A protein surface that mixes greasy side chains, prolines and scattered charges poses a chemical problem: a binder must cover the nonpolar parts without stranding polar groups away from water. Here that surface belongs to a Burkholderia protein containing a DsbD N-terminal disulfide reductase domain, and the binder is a 68-residue miniprotein. Every structure and verdict below comes from prediction, not from measured affinity.

The target sequence: MEDRKLARRALLTWLAASCVLAVLPNARAESELLSPEEAFRVSARLVNAKTVELDYIIAPGYHLYRGRLAFVTDNAAVRVISVSVPPPESAFDAALGERTEFYAGRVTVRVILSGPNVPVRLTARGQGCAVGRVCYPPFSRTFYVPSMKGAKG

The starting binder: MEFIFIFAVKNGKLFRYDAKSGKFKEVEIKEFDKLLESIKNGPFKLKKIIKFKNGDDDFYLLILEKKQ

Structure prediction before any mutation:
Amino acid sequence: MEDRKLARRALLTWLAASCVLAVLPNARAESELLSPEEAFRVSARLVNAKTVELDYIIAPGYHLYRGRLAFVTDNAAVRVISVSVPPPESAFDAALGERTEFYAGRVTVRVILSGPNVPVRLTARGQGCAVGRVCYPPFSRTFYVPSMKGAKG
Amino acid sequence: MEFIFIFAVKNGKLFRYDAKSGKFKEVEIKEFDKLLESIKNGPFKLKKIIKFKNGDDDFYLLILEKKQ
């Protein structure tokens, strides 16, 4: 039990990662950890002039926190006025030491915008974990949301 | 047994992410040199590095495993 302190004091100069002897491509002992982009795939679709649907596809073994979802635009005149999410699951999260609300599998989020009908960049913020292994830092994805032809907006 | 660390390079400086606090702590080069030494000569081996971008920052996920 003496000492995991070495691992906890672990430091980076892997900016020169080529200094580490190459690890041979090995058989995956457990499920291979995914990058956040692979684990929490998200796409956006403009449903109408004011509504963007975000479809999250969450890899097996990963949870997306409900409480960390946030949406903003790059134009102060175009505001997010509503975010509709489905009911979450809830469980004790050992990595955070508390009960959390989360999504697994697939979830669709509806984002309602207000303001002029002009193109914007919509940034979707989120955070999630590989269950029982690691919680990733917050991440974001930015989507170009064009103006919708024929909209009165 | 595995240990998983997340590091970020922000504005040319190195940080370690702590998931419980949600904070980044700057890491000095000498601390990282100890990690390299422990991998090379110590009880842990580097199993995999996963690089990913988050915003303008480069992130690195290090998977260490204790030698058997």
């Amino acid at each position: 039990m003496e000492d995991r302190k070495l691992a906890r004091r672990a430091l980076l100069t892997w900016l020169a990662a080529s200094c580490v002897l190459a690890v041979l491509p090995n058989a995956r002992a457990e499920s291979e950890l995914l990058s956040p982009e692979e684990a929490f795939r998200v796409s956006a679709r403009l449903v109408n002039a004011k509504t963007v649907e975000l479809d999250y596809i969450i890899a097996p073994g990963y949870h997306l926190y409900r409480g960390r979802l946030a949406f903003v635009t790059d134009n102060a005149a175009v505001r997010v006025i509503s975010v509709s999410v489905p009911p979450p699951e809830s469980a004790f999260d050992a990595a955070l030491g508390e009960r959390t609300e989360f999504y697994a599998g697939r979830v669709t989020v509806r984002v309602i915008l207000s303001g002029p009908n002009v193109p914007v960049r919509l940034t979707a913020r989120g955070q999630g974990c590989a269950v029982g292994r690691v919680c990733y830092p917050p991440f974001s994805r930015t989507f170009y949301v064009p103006s919708m032809k024929g909209a009165k907006g | 047994m595995e240990f998983i660390f997340i590091f970020a390079v922000k504005n040319g400086k190195l940080f370690r992410y702590d998931a419980k606090s949600g904070k980044f702590k700057e890491v000095e080069i000498k601390e990282f040199d100890k990690l390299l030494e422990s991998i090379k000569n110590g009880p842990f081996k580097l199993k995999k590095i996963i690089k990913f971008k988050n915003g303008d920052d480069d992130f690195y996920l290090l998977i260490l495993e204790k030698k058997q």

Round 1 changes tyrosine 17 to tryptophan and glycine 22 to asparagine. On the binder's second strand, Tyr17 hydrogen-bonds to target Gln127 and rests on Pro137 and Pro138, while Gly22 has no steady partner. The pair is predicted to strengthen binding and is kept. Trp17 retains the prolines, adds Tyr136 and hydrogen-bonds to the Cys135 backbone, while Asn22 takes over Gln127. The larger ring probably covers this loop better, though either mutation may contribute.

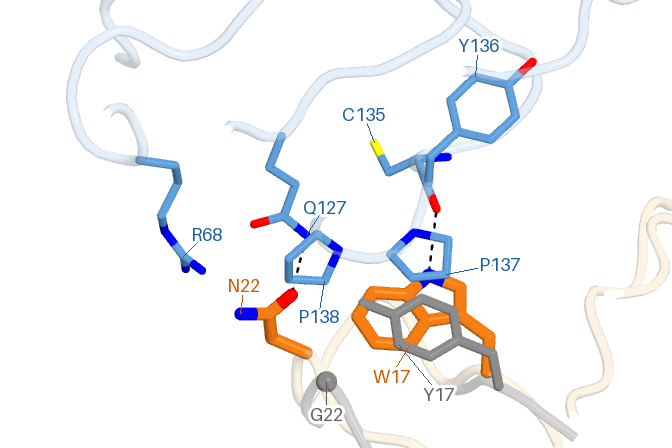
Tyrosine 17 to tryptophan and glycine 22 to asparagine near target Gln127 and Cys135 to Pro138, with old side chains gray, new ones orange and target residues blue. These views use one predicted model apiece and draw its polar contacts as dashes; the description keeps to bonds found in a majority of the models.

Round 2 tries tryptophan 17 to isoleucine, alanine 19 to serine and lysine 48 to arginine. Trp17 spans that loop, Ala19 grazes target Cys135, and Lys48 forms a salt bridge with target Glu32. The variant scores far below the best design so far. Arg48 preserves the bridge, but Ser19 loses touch and Ile17 reaches only Pro137. Losing the indole's breadth and hydrogen bond is the likeliest cause.

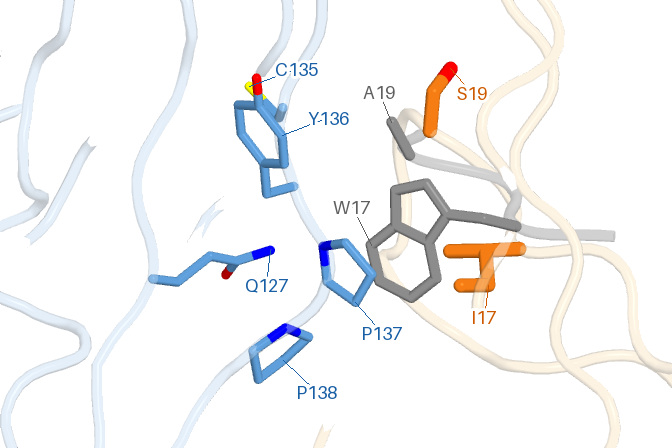
Tryptophan 17 to isoleucine and alanine 19 to serine beside target Cys135 to Pro138.

In round 3, aspartate 33 to asparagine alters a helix residue with no lasting contact, and leucine 61 to methionine alters a strand residue lying against target Leu33 and Tyr136. The calculation favors the pair, which carries forward. Met61 keeps the same partners and Asn33 gains none, so the contacts leave the gain unexplained.

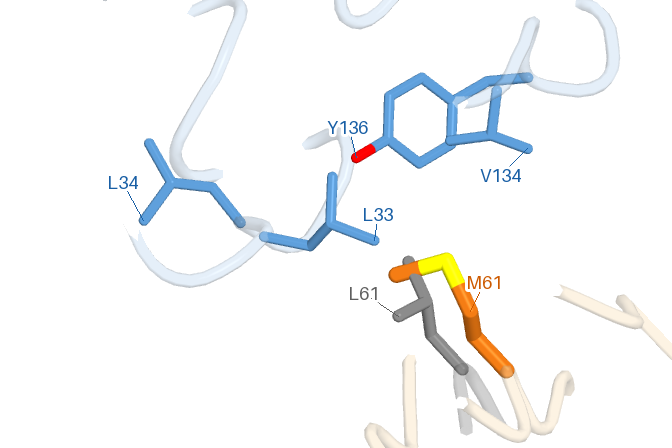
Leucine 61 to methionine near target Leu33 and Tyr136.

Round 4 combines alanine 19 to isoleucine, lysine 45 to isoleucine and lysine 48 to leucine. Ala19 brushes target Cys135, Lys45 has no partner, and Lys48 pairs with Glu32. This is a poorer predicted binder. Ile19 settles against target Leu96 and Cys135, but Leu48 cannot form the salt bridge, which may outweigh the added packing.

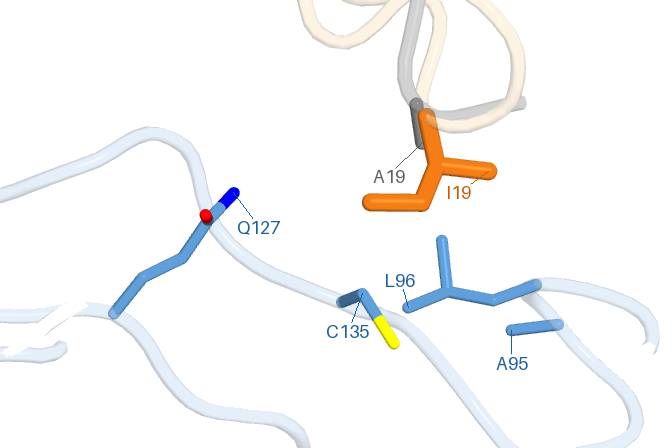
Alanine 19 to isoleucine near target Leu96 and Cys135.

Round 5 takes tryptophan 17 to leucine, at the proline loop, and isoleucine 49 to arginine, where the binder meets target Leu15. The calculation strongly disfavors the variant. No reliable binding arrangement emerges, so new contacts cannot be read. Removing the indole and placing a charge beside a nonpolar residue are both plausible causes.

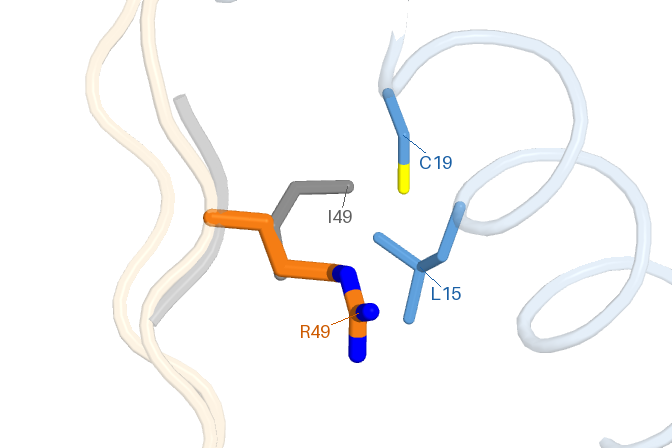
Isoleucine 49 to arginine near target Leu15 and Cys19, with the variant overlaid on the earlier pose.

Round 6 pairs alanine 19 to arginine, at the loop position skimming target Cys135, with lysine 40 to serine, away from the interface. The design is predicted to bind worse. Yet Arg19 hydrogen-bonds to target Tyr65 and touches Leu96 and Cys135. As in round 4, a larger residue here adds contacts without a net benefit, for reasons that remain unclear.

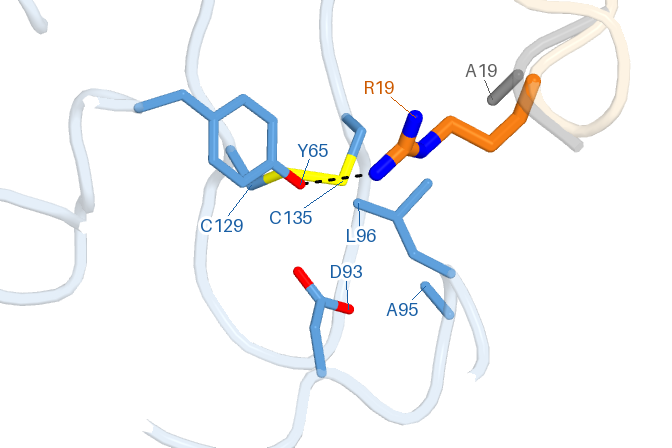
Alanine 19 to arginine among target Tyr65, Leu96 and Cys135.

Round 7 brings glutamate 2 to phenylalanine and phenylalanine 24 to tyrosine. Glu2 bridges to target Arg133, though it also sits near the like-charged Glu30, and Phe24 leans on Pro137. Predicted binding weakens sharply. Phe2 lies against target Leu33 and Arg133, but binder Ile4 loses both, Tyr24 only grazes Pro137, and the Trp17 hydrogen bond disappears. Trading the charge pair for bulk may unseat the sheet.

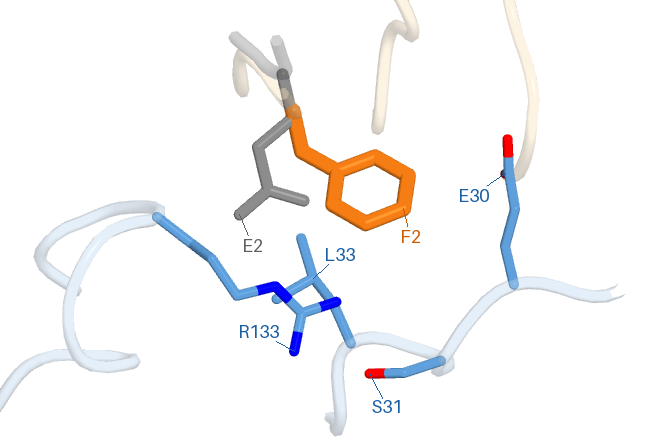
Glutamate 2 to phenylalanine near target Glu30, Leu33 and Arg133, with the old binder overlaid on the new pose.

Round 8 tests valine 9 to methionine, phenylalanine 32 to leucine and methionine 61 to valine. The old residues respectively graze target Arg8, touch Leu11, and meet Leu33 and Tyr136. The score is essentially unchanged, and the mutations are not kept. Val61 hardly reaches Leu33, but Met9 finds Leu12, Leu32 finds Ala7, and binder Phe52 picks up target Leu33 and Leu34, perhaps compensating.

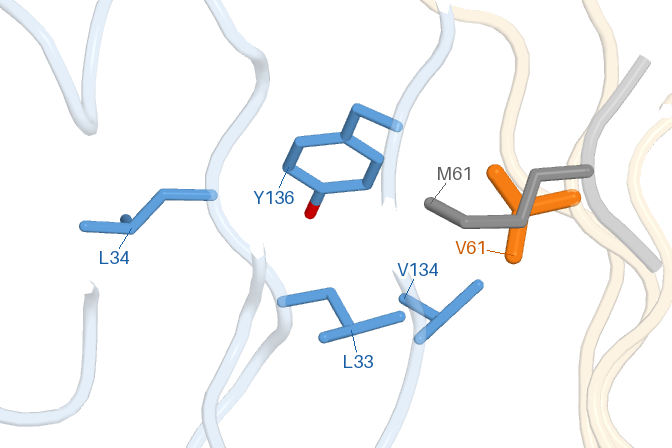
Methionine 61 to valine near target Leu33 and Tyr136.

Round 9 makes asparagine 54 to methionine, tyrosine 60 to methionine and methionine 61 to leucine. Asn54 hydrogen-bonds to the target's Pro138 backbone and touches Phe139, Tyr60 meets Leu11, and Met61 contacts Leu33 and Tyr136. The variant scores level with the best design so far, which stands. Met54 lies against Pro36, Pro137 and Phe139, Met60 meets Trp14, and Leu61 retains only Leu33. Nonpolar contact may offset the lost hydrogen bond.

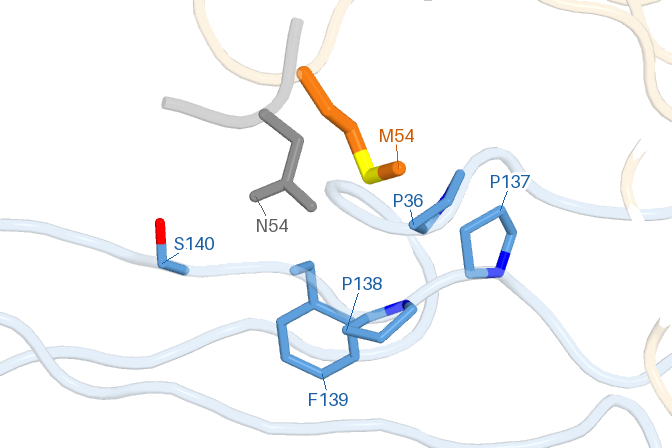
Asparagine 54 to methionine near target Pro36, Pro137 and Phe139.

Round 10 introduces glutamate 2 to tryptophan, isoleucine 4 to alanine and phenylalanine 59 to leucine. Glu2 pairs with target Arg133, Ile4 nestles among Leu33, Arg133 and Val134, and Phe59 covers Pro137. The result is a much poorer predicted binder. Trp2 touches Glu32 and Arg133 without a salt bridge, Ala4 keeps only Val134, and Leu59 nearly loses Pro137. A ring at the edge apparently cannot make up for these losses.

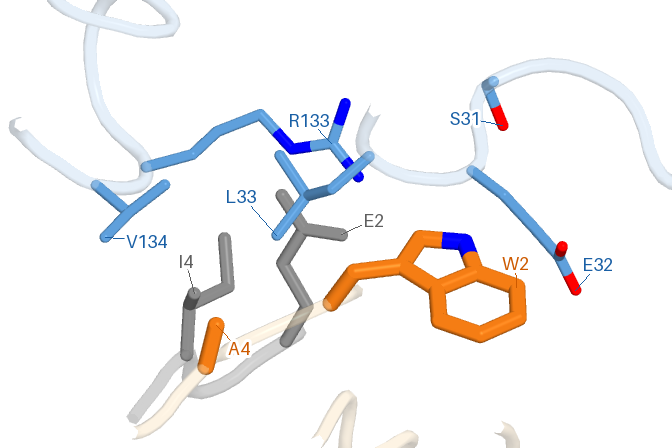
Glutamate 2 to tryptophan and isoleucine 4 to alanine near target Leu33, Arg133 and Val134, with the old binder overlaid on the new pose.

Round 11 changes isoleucine 29 to tyrosine, where the binder's helix touches target Ala7, and phenylalanine 52 to methionine, over Ser35 and Pro36. The calculation disfavors it. Tyr29 finds no stable partner, while Met52 keeps both neighbors. The lost helix contact could be responsible, as could replacing a flat ring with a flexible chain.

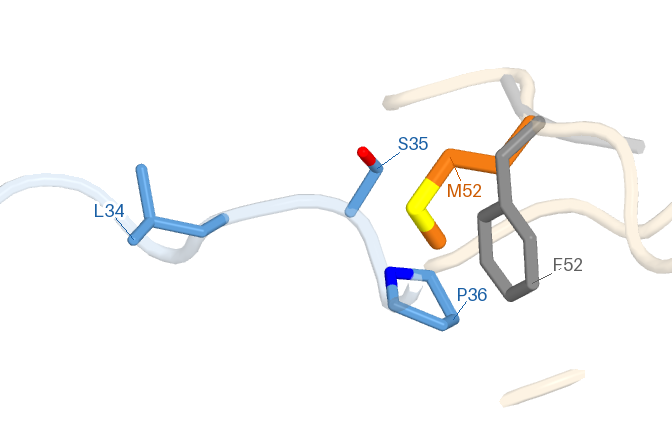
Phenylalanine 52 to methionine beside target Ser35 and Pro36, with the old binder overlaid on the new pose.

Round 12 joins isoleucine 6 to threonine with tyrosine 60 to methionine. Ile6 sits against target Tyr136 and Pro137, and Tyr60 against Leu11. The design is predicted to bind far worse. Thr6 holds only Pro137, and Met60 makes no steady contact. Since Met60 is tolerated in round 9, suspicion falls on the smaller, more polar threonine.

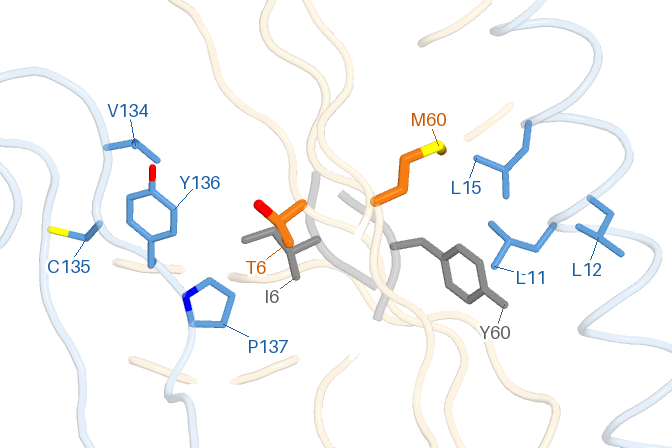
Isoleucine 6 to threonine and tyrosine 60 to methionine near target Leu11, Tyr136 and Pro137.

Round 13 revisits those contacts with isoleucine 6 to tyrosine and tyrosine 60 to lysine. It scores far below the best design so far. Lys60 meets target Trp14, and Tyr6 keeps Tyr136 and Pro137 while hydrogen-bonding to the Cys135 backbone. Binder Trp17 loses its own bond to that backbone, suggesting that the two rings compete.

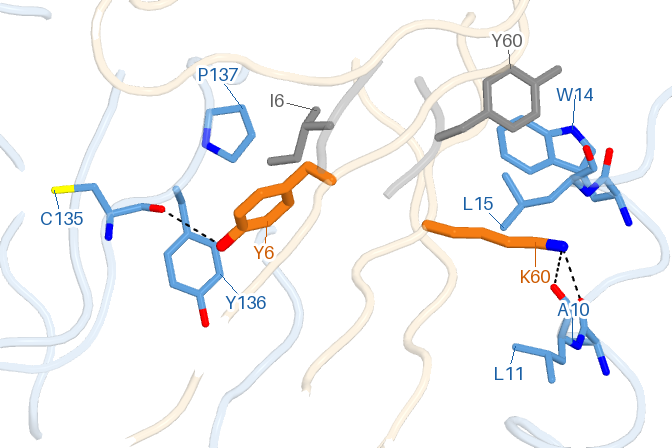
Isoleucine 6 to tyrosine and tyrosine 60 to lysine near target Trp14 and Cys135 to Pro137.

Round 14 applies isoleucine 6 to leucine, isoleucine 49 to methionine and isoleucine 50 to threonine. These strand residues touch, in order, target Tyr136 and Pro137, Leu15, and Leu33 and Ser35. Predicted binding weakens greatly. The complex is too uncertain to interpret, though isoleucine's branched, nonpolar shape may support both strand and interface.

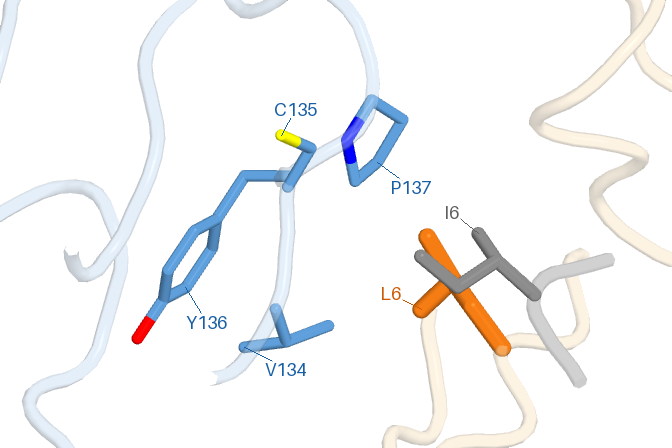
Isoleucine 6 to leucine beside target Val134 to Pro137.

Round 15 tries leucine 46 to valine, phenylalanine 59 to leucine and methionine 61 to serine. Leu46 skims target Ser18, Phe59 rests on Pro137, and Met61 reaches Leu33 and Tyr136. The variant scores below the best design so far. Leu59 keeps Pro137, but Val46 loses contact and Ser61 merely brushes Leu33. Shrinking all three probably leaves the nonpolar surface less well covered.

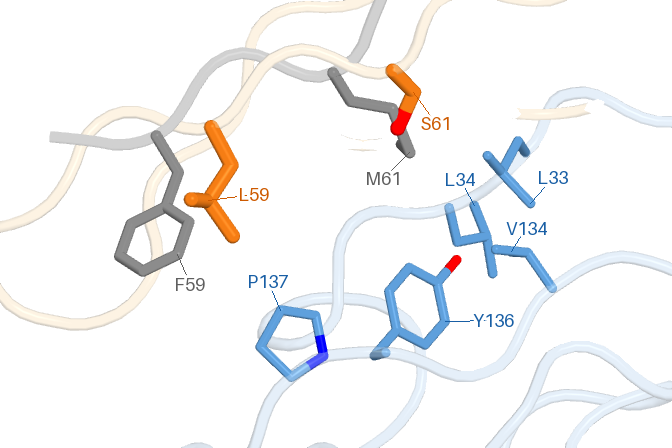
Methionine 61 to serine and phenylalanine 59 to leucine near target Leu33, Tyr136 and Pro137.

Round 16 combines phenylalanine 52 to leucine, tyrosine 60 to isoleucine and methionine 61 to phenylalanine. Their original partners are target Ser35 and Pro36, Leu11, and Leu33 and Tyr136, respectively. The combination is heavily disfavored by the calculation. Phe61 retains its partners, but Leu52 loses Pro36 and Ile60 loses contact. Together with round 11, this suggests that position 52 prefers a ring.

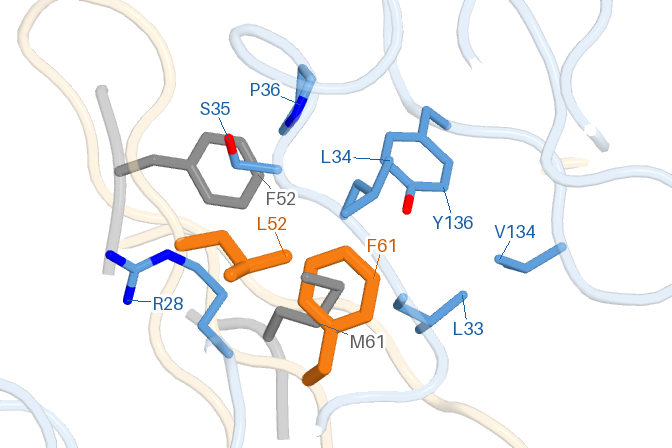
Methionine 61 to phenylalanine and phenylalanine 52 to leucine near target Leu33, Ser35, Pro36 and Tyr136.

Round 17 makes isoleucine 50 to valine, phenylalanine 52 to tryptophan and tyrosine 60 to methionine. Ile50 touches target Leu33 and Ser35, Phe52 covers Ser35 and Pro36, and Tyr60 meets Leu11. This is a better predicted binder and becomes the best design so far. Val50 keeps only Ser35, Trp52 retains both partners, and Met60 meets Trp14. Binder Asn54 gives up the Pro138 backbone for that of Ser140. A broader ring over Pro36 may help, although no mutation is tested alone.

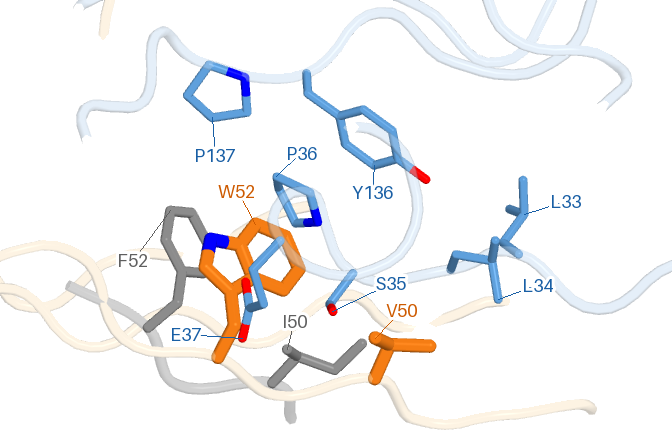
Phenylalanine 52 to tryptophan and isoleucine 50 to valine near target Leu33, Ser35 and Pro36.

Round 18 tests isoleucine 49 to proline, asparagine 54 to glutamate and glycine 55 to aspartate. Ile49 now touches target Leu21, Asn54 meets Phe139 and Ser140, and Gly55 has no partner. Predicted binding is about the same, so nothing is adopted. Glu54 preserves its contacts but approaches the like-charged Glu37, Pro49 and Asp55 have no partners, and the Lys48 salt bridge is lost. Why this costs so little is unclear.

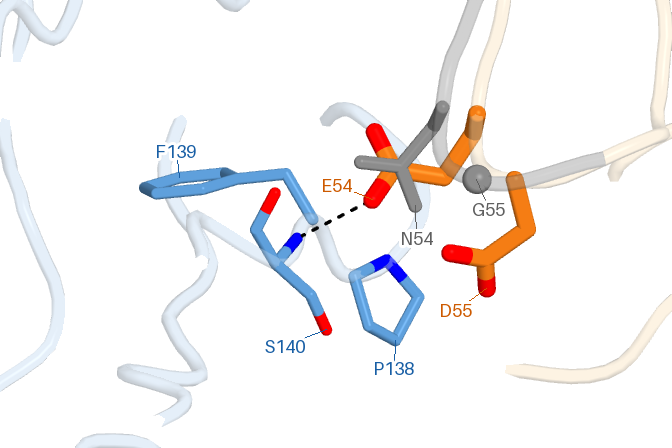
Asparagine 54 to glutamate and glycine 55 to aspartate beside target Pro138 to Ser140.

The overall best is the round 17 design, carrying Trp17, Asn22, Asn33, Val50, Trp52, Met60 and Met61. It scores far above the start, with a confidently predicted interface.

Its sequence: MEFIFIFAVKNGKLFRWDAKSNKFKEVEIKEFNKLLESIKNGPFKLKKIVKWKNGDDDFMMLILEKKQ

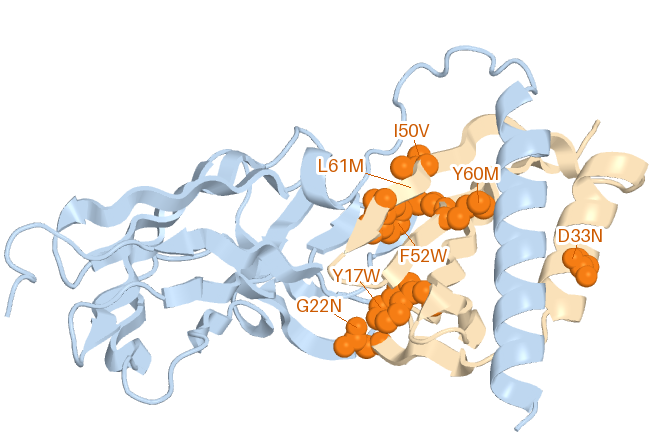
The final complex, with the target pale blue, the binder pale orange and side chains that differ from the start as orange spheres.

The predictions favor a sheet that covers the target's proline-rich stretches with aromatic and branched nonpolar side chains. Binder Trp17 supplies both a broad ring and a backbone hydrogen bond at the Cys135 to Pro138 loop, supported by Ile6, Phe24 and Phe59, with polar Asn22 meeting Gln127. Binder Trp52 covers target Pro36, while Ile4 and a nonpolar residue at 61 cover Leu33. At the rim, binder Glu2 complements target Arg133, and Lys48 pairs with Glu32, though that bridge appears dispensable in some settings. Position 54 tolerates varied chemistry.

Because the mutations come in groups, the warnings are inferences. The predictions argue against aliphatic replacements at 17 or 52, any of the tested substitutes for Ile6, rings at 2, and shrinking Ile4. They give no support to bulk at 19, even when it adds contacts.